# Side-chain swaps in a nanobody against a Kiloniella head-tail adaptor protein

The target was the head-tail adaptor protein from Kiloniella.

Target sequence: MNKGRLRERISLQELSLVSDGGGGQTETWGEVAKVWANVKPLSGREQITADKEASTTLYRIKIRSRGISSSWRVVWGSKILNIREILEGDSSERYLFFNAELGAAT

Starting nanobody, numbered sequentially rather than by an antibody scheme: QVQLQESGGGLVQAGGSLRLSCTASGRLYSNDIVGWFRQAPGKEREFVATVIWGSDKTDYADSVKGRFTISRDNAKNTVYLQMNSLKPEDTAVYYCAARQPLRGPRPEEYDYWGQGTQVTVSS

The predicted pose of the binder on its target:
């Protein structure tokens, strides 16, 4: 069995800032792409090694190589994940890995 | 936990320039929003400019477009406001503020605030 298959559907989204004309702003998240991904929650030890200041669950995400920005977010089902660290891809450069943190639900 | 400290305020003649700095202690994430607000005596605190910490995306109040420029230096954990062609109406306490994007853009939705720096523009 090929572990790490891209079986999850995620949305990569970019924030746009728009002035509302009255001294405030309107903000929208626009979808840049929907991609297939492997999404794996990091263990407590892996999470401390990756980001010891993270306050919620950190996920390792694998996608086919493409440009992404650490200022984007990931929507995965009902979860909103903030992109944190973009990792180097594998040696063949077919895949891109990044860490994303589950957004604070208030 | 993020703490913000402004600097660079002062007295300047109309038509002059100032550059404000805001240094963050603590971690800012690439999709955090950092910006400047100002409050003149007897008026509500108003939006001036914002930048997304990890991108080139900026926004400005209409009253400052073309005169003010927001920028950032991620290595120094610092956001700048370059203020050119200053007018007496720009006189205010200027505040640096930061929020996560899931919060709204109104002042009461910003999570972190600096203590403010006075800018006074004389005619």
């Amino acid at each position: 069995m090929n572990k790490g298959r891209l079986r999850e559907r995620i949305s990569l989204q970019e924030l746009s800032l728009v002035s509302d004309g009255g001294g405030g702003q309107t903000e929208t998240w626009g979808e840049v792409a929907k991609v297939w991904a492997n999404v794996k929650p990091l263990s407590g030890r892996e999470q401390i090694t990756a980001d010891k200041e993270a306050s919620t669950t950190l996920y390792r995400i694998k996608i086919r190589s493409r440009g992404i920005s650490s200022s984007w977010r990931v929507v995965w089902g009902s979860k909103i994940l903030n992109i944190r660290e973009i990792l180097e891809g594998d040696s063949s450069e077919r895949y891109l890995f990044f860490n994303a943190e589950l957004g604070a639900a208030t | 936990q993020v703490q913000l400290q402004e600097s660079g305020g002062g007295l300047v003649q109309a038509g002059g320039s100032l550059r404000l700095s805001c240094t963050a202690s603590g971690r800012l994430y690439s999709n955090d929003i950092v910006g400047w607000f100002r409050q003149a005596p007897g008026k509500e605190r108003e939006f001036v400019a914002t930048v997304i910490w990890g991108s080139d995306k900026t926004d400005y109040a209409d009253s400052v477009k073309g005169r003010f420029t927001i920028s950032r230096d991620n290595a120094k954990n610092t956001v700048y406001l370059q203020m050119n062609s200053l007018k007496p109406e720009d006189t205010a306490v200027y505040y640096c503020a930061a929020r996560q994007p899931l919060r709204g853009p109104r002042p009461e939705e910003y999570d972190y605030w600096g203590q403010g720096t006075q800018v006074t523009v004389s005619s």

None of these binders was made or assayed; all structures and binding effects were computed.

## Step 1: L102R and R103N

With L102R and R103N made together in CDR3, binding was predicted to be better. The original L102 and R103 had only grazed target A104 and E27, respectively. The new R102 formed a backbone hydrogen bond to target E27, while N103 hydrogen-bonded to target R73 and the backbone of A104, and rested against I80 and T106. Elsewhere, binder I52 lost contact with target L17.

A short, neutral amide plausibly suited the neighborhood of target R73 better than another positive charge, although this step alone could not separate the swaps. Both entered the baseline.

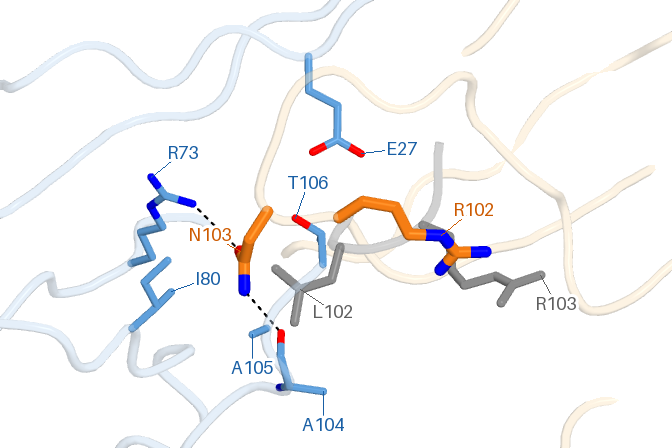
L102R and R103N near target E27, R73, I80 and T106, with old side chains in gray overlaid on the new pose, new ones in orange and target residues in blue. Dashes in these pictures mark polar contacts in a single prediction; the text counts only contacts that most of the models share.

## Step 2: R102L

All told, the R102L variant was predicted to bind much as the baseline did. Leucine kept the backbone hydrogen bond to target E27 and also packed against that residue. Binder N103 gained a backbone bond to E27 but lost its contacts with target A104 and T106.

Since undoing the swap at 102 cost little, R103N appeared to account for the earlier gain. The baseline kept R102.

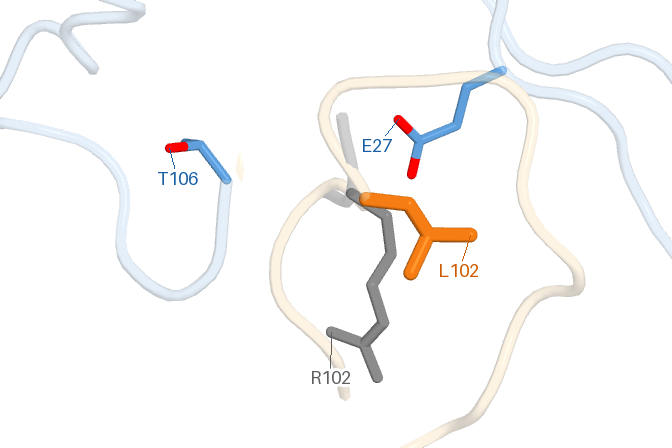
R102L beside target E27 and T106.

## Step 3: N31L and R99Y

When N31L and R99Y were applied, predicted binding weakened sharply. In the baseline, N31 of CDR1 lay against target S71 and hydrogen-bonded to N82, while R99 of CDR3 formed a salt bridge with target E27. The variant could not be placed reliably on the target.

Leucine lacked the amide for the first bond and tyrosine the charge for the second, so either loss, or both, could have been responsible. Neither swap was kept.

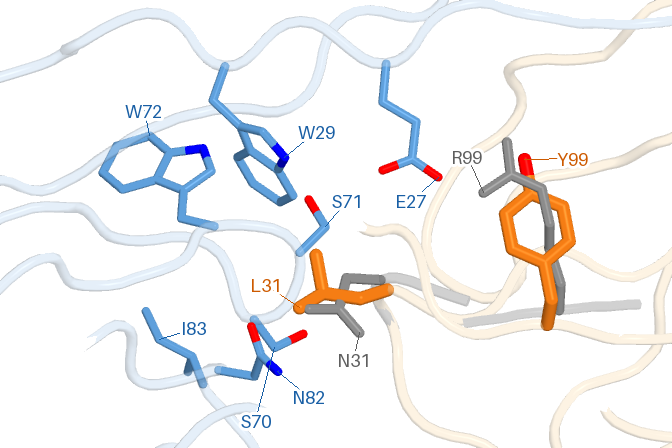
N31L and R99Y with target E27, W29, S71 and N82.

## Step 4: N31D and N103R

The variant carrying N31D and N103R was expected to bind far less tightly than the baseline, and no dependable binding arrangement emerged. Aspartate at 31 put a negative charge in place of the amide that had bonded to target N82. Arginine at 103 removed the asparagine that had engaged target R73.

The starting design had docked with R103, which cast suspicion on N31D, but that swap was not isolated. Both were discarded.

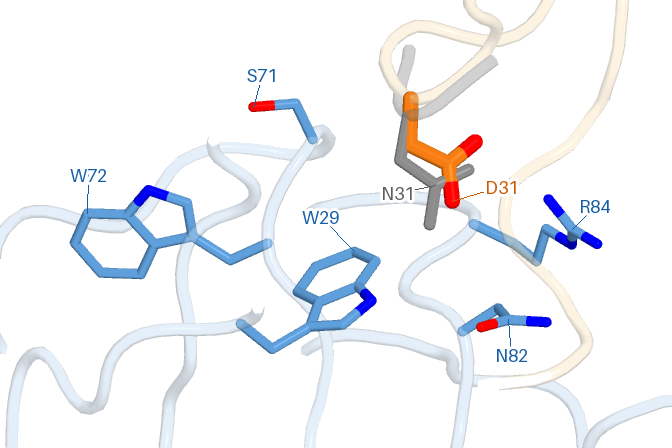
N31D among target W29, S71, N82 and R84.

## Step 5: E108N

Set against the baseline, E108N was about equal in computed binding. In CDR3, E108 had leaned on target Q25 and hydrogen-bonded to its backbone. The shorter asparagine scarcely reached Q25, and binder N103 also lost its packing against target T106. These contacts apparently contributed little, and the baseline stayed unchanged.

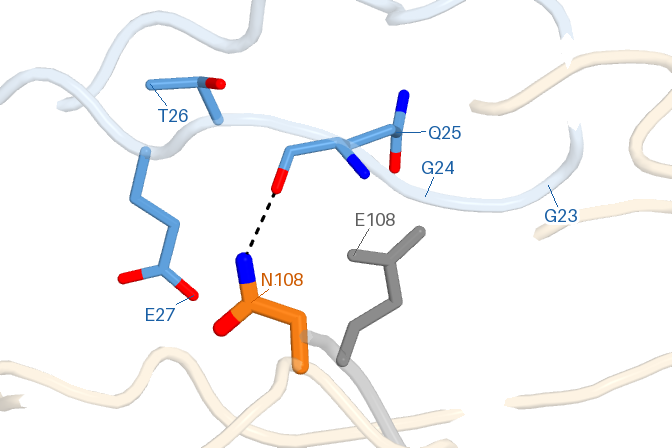
E108N beside the target stretch from G23 to E27.

## Step 6: I52N

With I52N made in CDR2, binding was predicted to be far poorer. Isoleucine had packed against target L15, whereas the asparagine variant gave no trustworthy pose. A polar amide facing leucine would shed water without finding a replacement hydrogen-bond partner, a likely reason for the loss. The baseline retained I52.

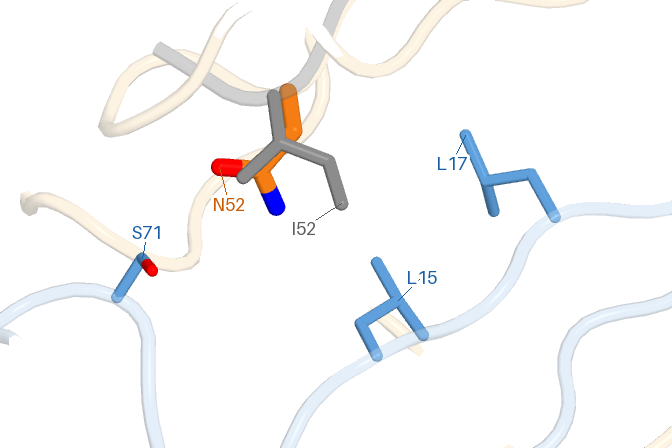
I52N with target L15, L17 and S71.

## Step 7: R102N

Overall, the R102N variant was modelled as binding about as well as the baseline. Asparagine made the same backbone hydrogen bond to target E27 as arginine, an interaction that needed no particular side chain.

Neighboring N103 lost its contacts with target I80, A104 and T106 but kept its bond to R73, hinting that this bond was its more important contribution. The swap was not adopted.

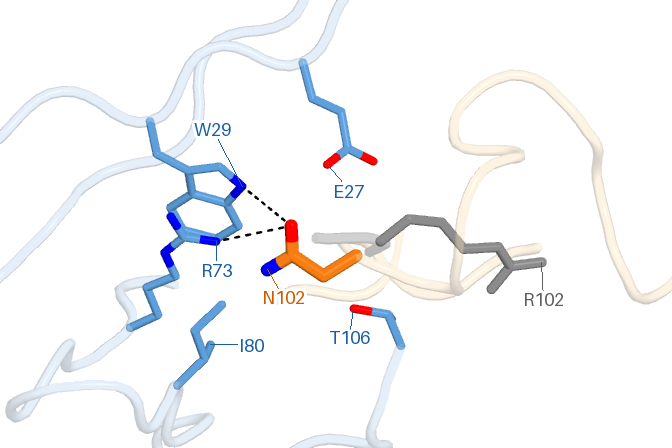
R102N with target E27, R73, I80 and T106.

## Step 8: K57N

When K57N was applied in CDR2, predicted binding remained essentially unchanged. Lysine had packed against target E14 and formed a salt bridge with it. Asparagine instead hydrogen-bonded to the backbone of target L17, and binder I52 regained contact with that leucine.

The new contacts may have offset the old, or the salt bridge may have been worth little. K57 stayed in the baseline.

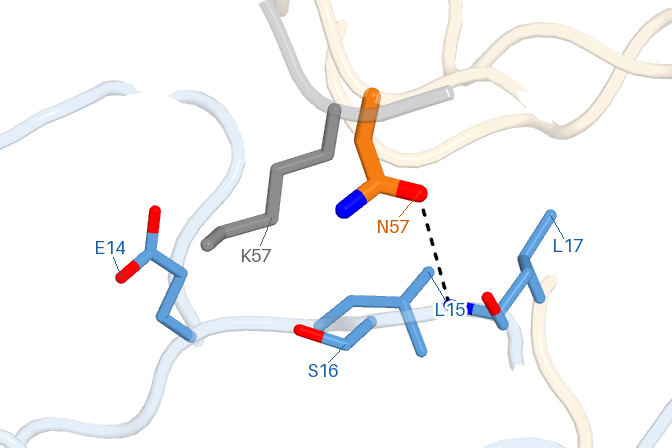
K57N along target E14, L15, S16 and L17.

## Step 9: S30G

The S30G variant was expected to bind more tightly than the baseline. In CDR1, serine had hydrogen-bonded to target S70 and packed against S70 and S71, whereas glycine only brushed them. Binder I52 regained target L17, while binder N103 and Y110 lost hydrogen bonds to target A104 and Q25, respectively.

The contacts did not readily explain the gain. Glycine's backbone freedom may have let CDR1 settle more comfortably beside the target loop. G30 joined the baseline.

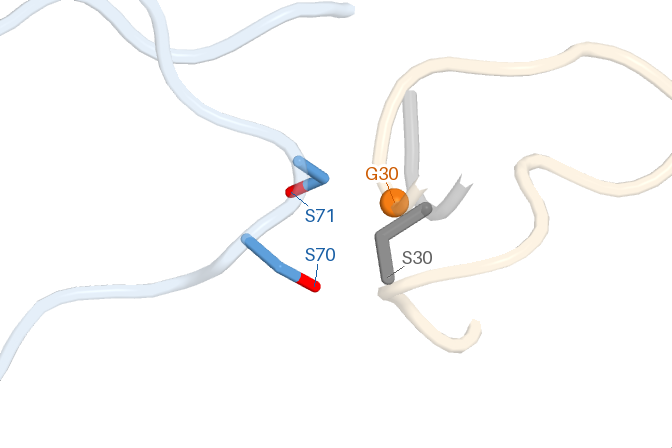
S30G next to target S70 and S71.

## Step 10: I52N

Compared with the baseline now carrying G30, I52N was far inferior in predicted binding. Isoleucine had packed against both target L15 and L17, but asparagine made only glancing contact with L15 and S71. Binder K57 and D59 also lost hydrogen bonds to target S16 and S19, respectively.

Together with step 6, this suggested that hydrophobic packing at 52 helped hold CDR2 against the target strand. The swap was rejected again.

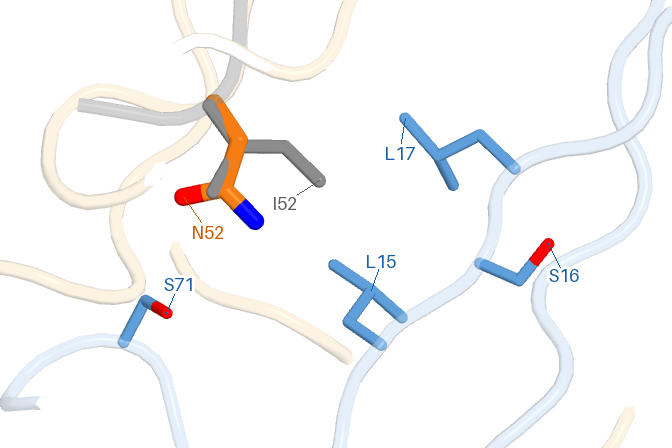
I52N facing target L15, S16, L17 and S71.

## Step 11: G30S and G104T

With G30S and G104T made together, binding was predicted to be poorer. Serine recovered its contacts with target S70 and S71, and binder Y110 again bonded to target Q25. In CDR3, position 104 exchanged a faint touch on target T106 for one on E27.

The decline despite restored hydrogen bonds agreed with the preference for glycine in step 9, although threonine could have contributed. Neither swap was carried forward.

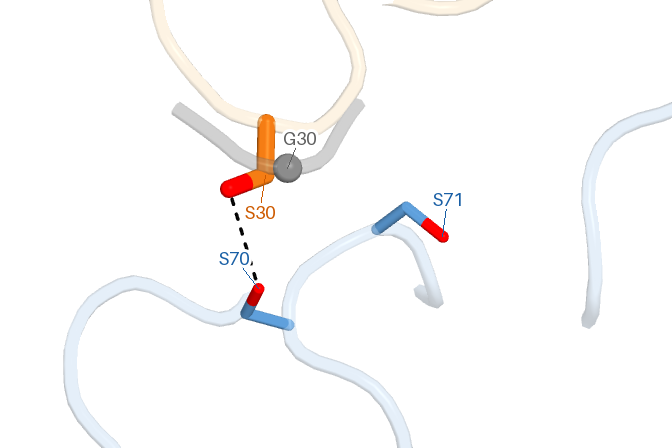
G30S beside target S70 and S71.

## Step 12: D59Y

All told, the D59Y variant was predicted to bind more strongly. In CDR2, aspartate had hydrogen-bonded to target S19 and Q25. Tyrosine instead lay against target S16 and L17 and hydrogen-bonded to the L17 backbone, while binder I52 lost its own contact with that leucine.

Tyrosine probably suited this strand because it offered both a broad ring for packing and a hydroxyl able to bond to exposed backbone. Y59 entered the baseline.

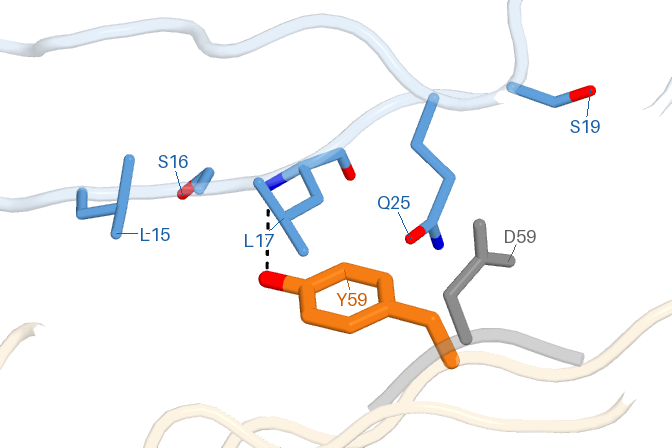
D59Y with target S16, L17, S19 and Q25.

## Step 13: R102S

When R102S was applied, modelled binding held roughly steady. Serine preserved the backbone hydrogen bond to target E27 and added a further bond to it, without evident benefit. As with leucine and asparagine, the main chain seemed to do the work here. The baseline kept R102.

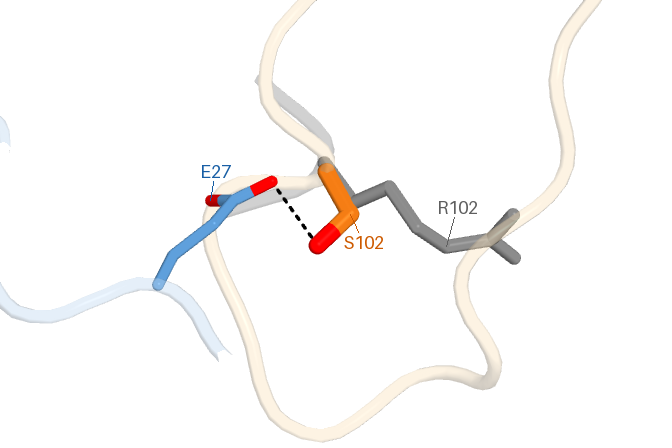
R102S next to target E27.

## Step 14: G54Y and P101F

The variant carrying G54Y and P101F was expected to bind much less tightly than the baseline. Tyrosine at 54 in CDR2, like glycine, only skimmed target S69, S70 and S71. In CDR3, proline had rested on target W29, and phenylalanine reached L15 and E27 as well. Binder N31 gained packing against target W29 but lost its main-chain bond with S70, and binder R102 lost its backbone bond to target E27.

Added bulk, or the loss of glycine's flexibility or proline's rigidity, may have displaced the loops. The effects could not be separated, and both swaps were dropped.

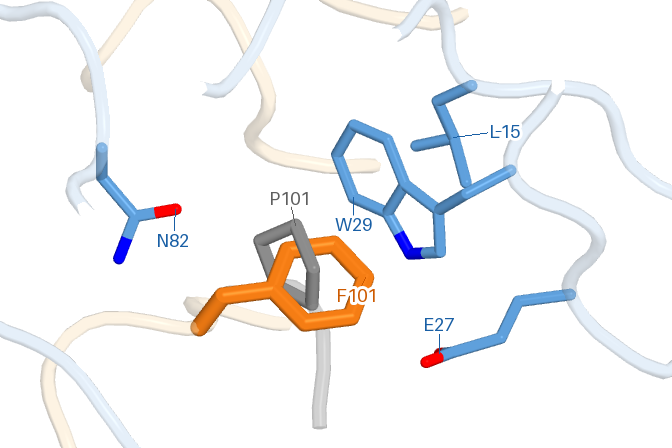
P101F among target L15, E27, W29 and N82.

## Step 15: I52L

Set against the baseline, I52L was inferior in computed binding. Both side chains packed against target L15, so the contacts left the difference unexplained. Isoleucine branches closer to the backbone than leucine, and that shape may have mattered alongside hydrophobicity. I52 was retained.

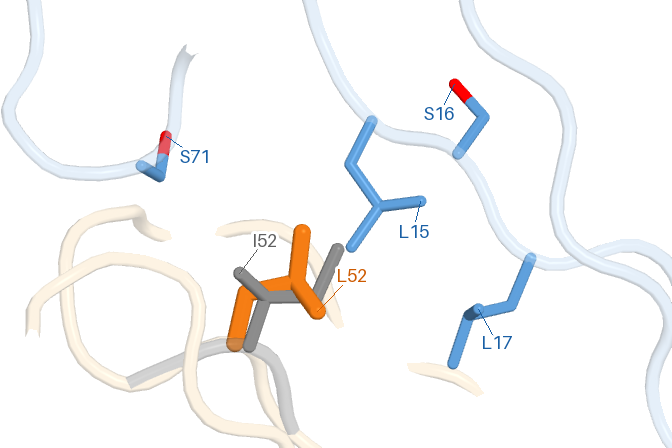
I52L with target L15, S16, L17 and S71.

## Step 16: E109Y

With E109Y made in CDR3, binding was predicted to be comparable. Neither glutamate nor tyrosine kept a lasting contact with the target, which probably explained why so large a chemical change mattered so little. The baseline was unchanged.

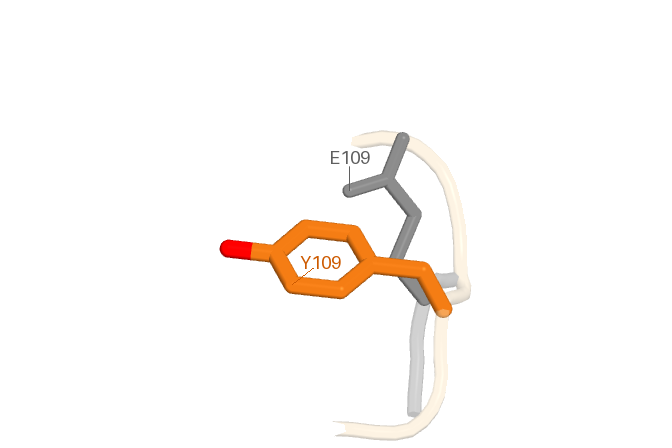
E109Y, with no target residue near enough to be drawn.

## The resulting design

The best design emerged at step 12 and carried S30G, D59Y, L102R and R103N. It was predicted to bind far better than the starting nanobody, with moderate confidence in the modelled interface.

Final sequence: QVQLQESGGGLVQAGGSLRLSCTASGRLYGNDIVGWFRQAPGKEREFVATVIWGSDKTYYADSVKGRFTISRDNAKNTVYLQMNSLKPEDTAVYYCAARQPRNGPRPEEYDYWGQGTQVTVSS

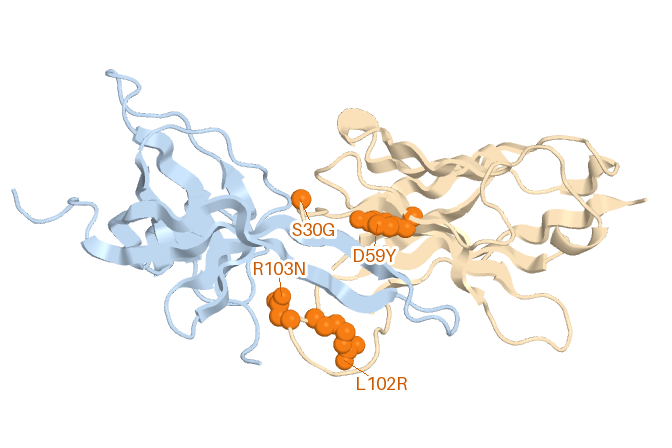
The whole final complex, with the target in pale blue, the binder in pale orange and side chains that differ from the start as orange spheres.

## What this target wanted from a binder

Along the target's L15 to L17 strand, the predictions favored well-shaped nonpolar packing: isoleucine at binder position 52, and at 59 a tyrosine that also bonded to the backbone. Near target R73, they favored neutral asparagine over arginine at binder position 103. Beside target S70 and S71, they preferred glycine to serine at binder position 30, despite its sparser contacts.

They also supported keeping the binder's N31 amide against target N82, its R99 charge against target E27 and its P101 ring against target W29, though these were changed only in paired swaps. Binder position 102 accepted varied side chains while keeping its backbone bond, and 57, 108 and 109 each tolerated the one alternative tried.

The changes to avoid, by these predictions, were asparagine or even leucine at 52, the paired swaps that removed N31, and the combined introduction of aromatic bulk at 54 and 101.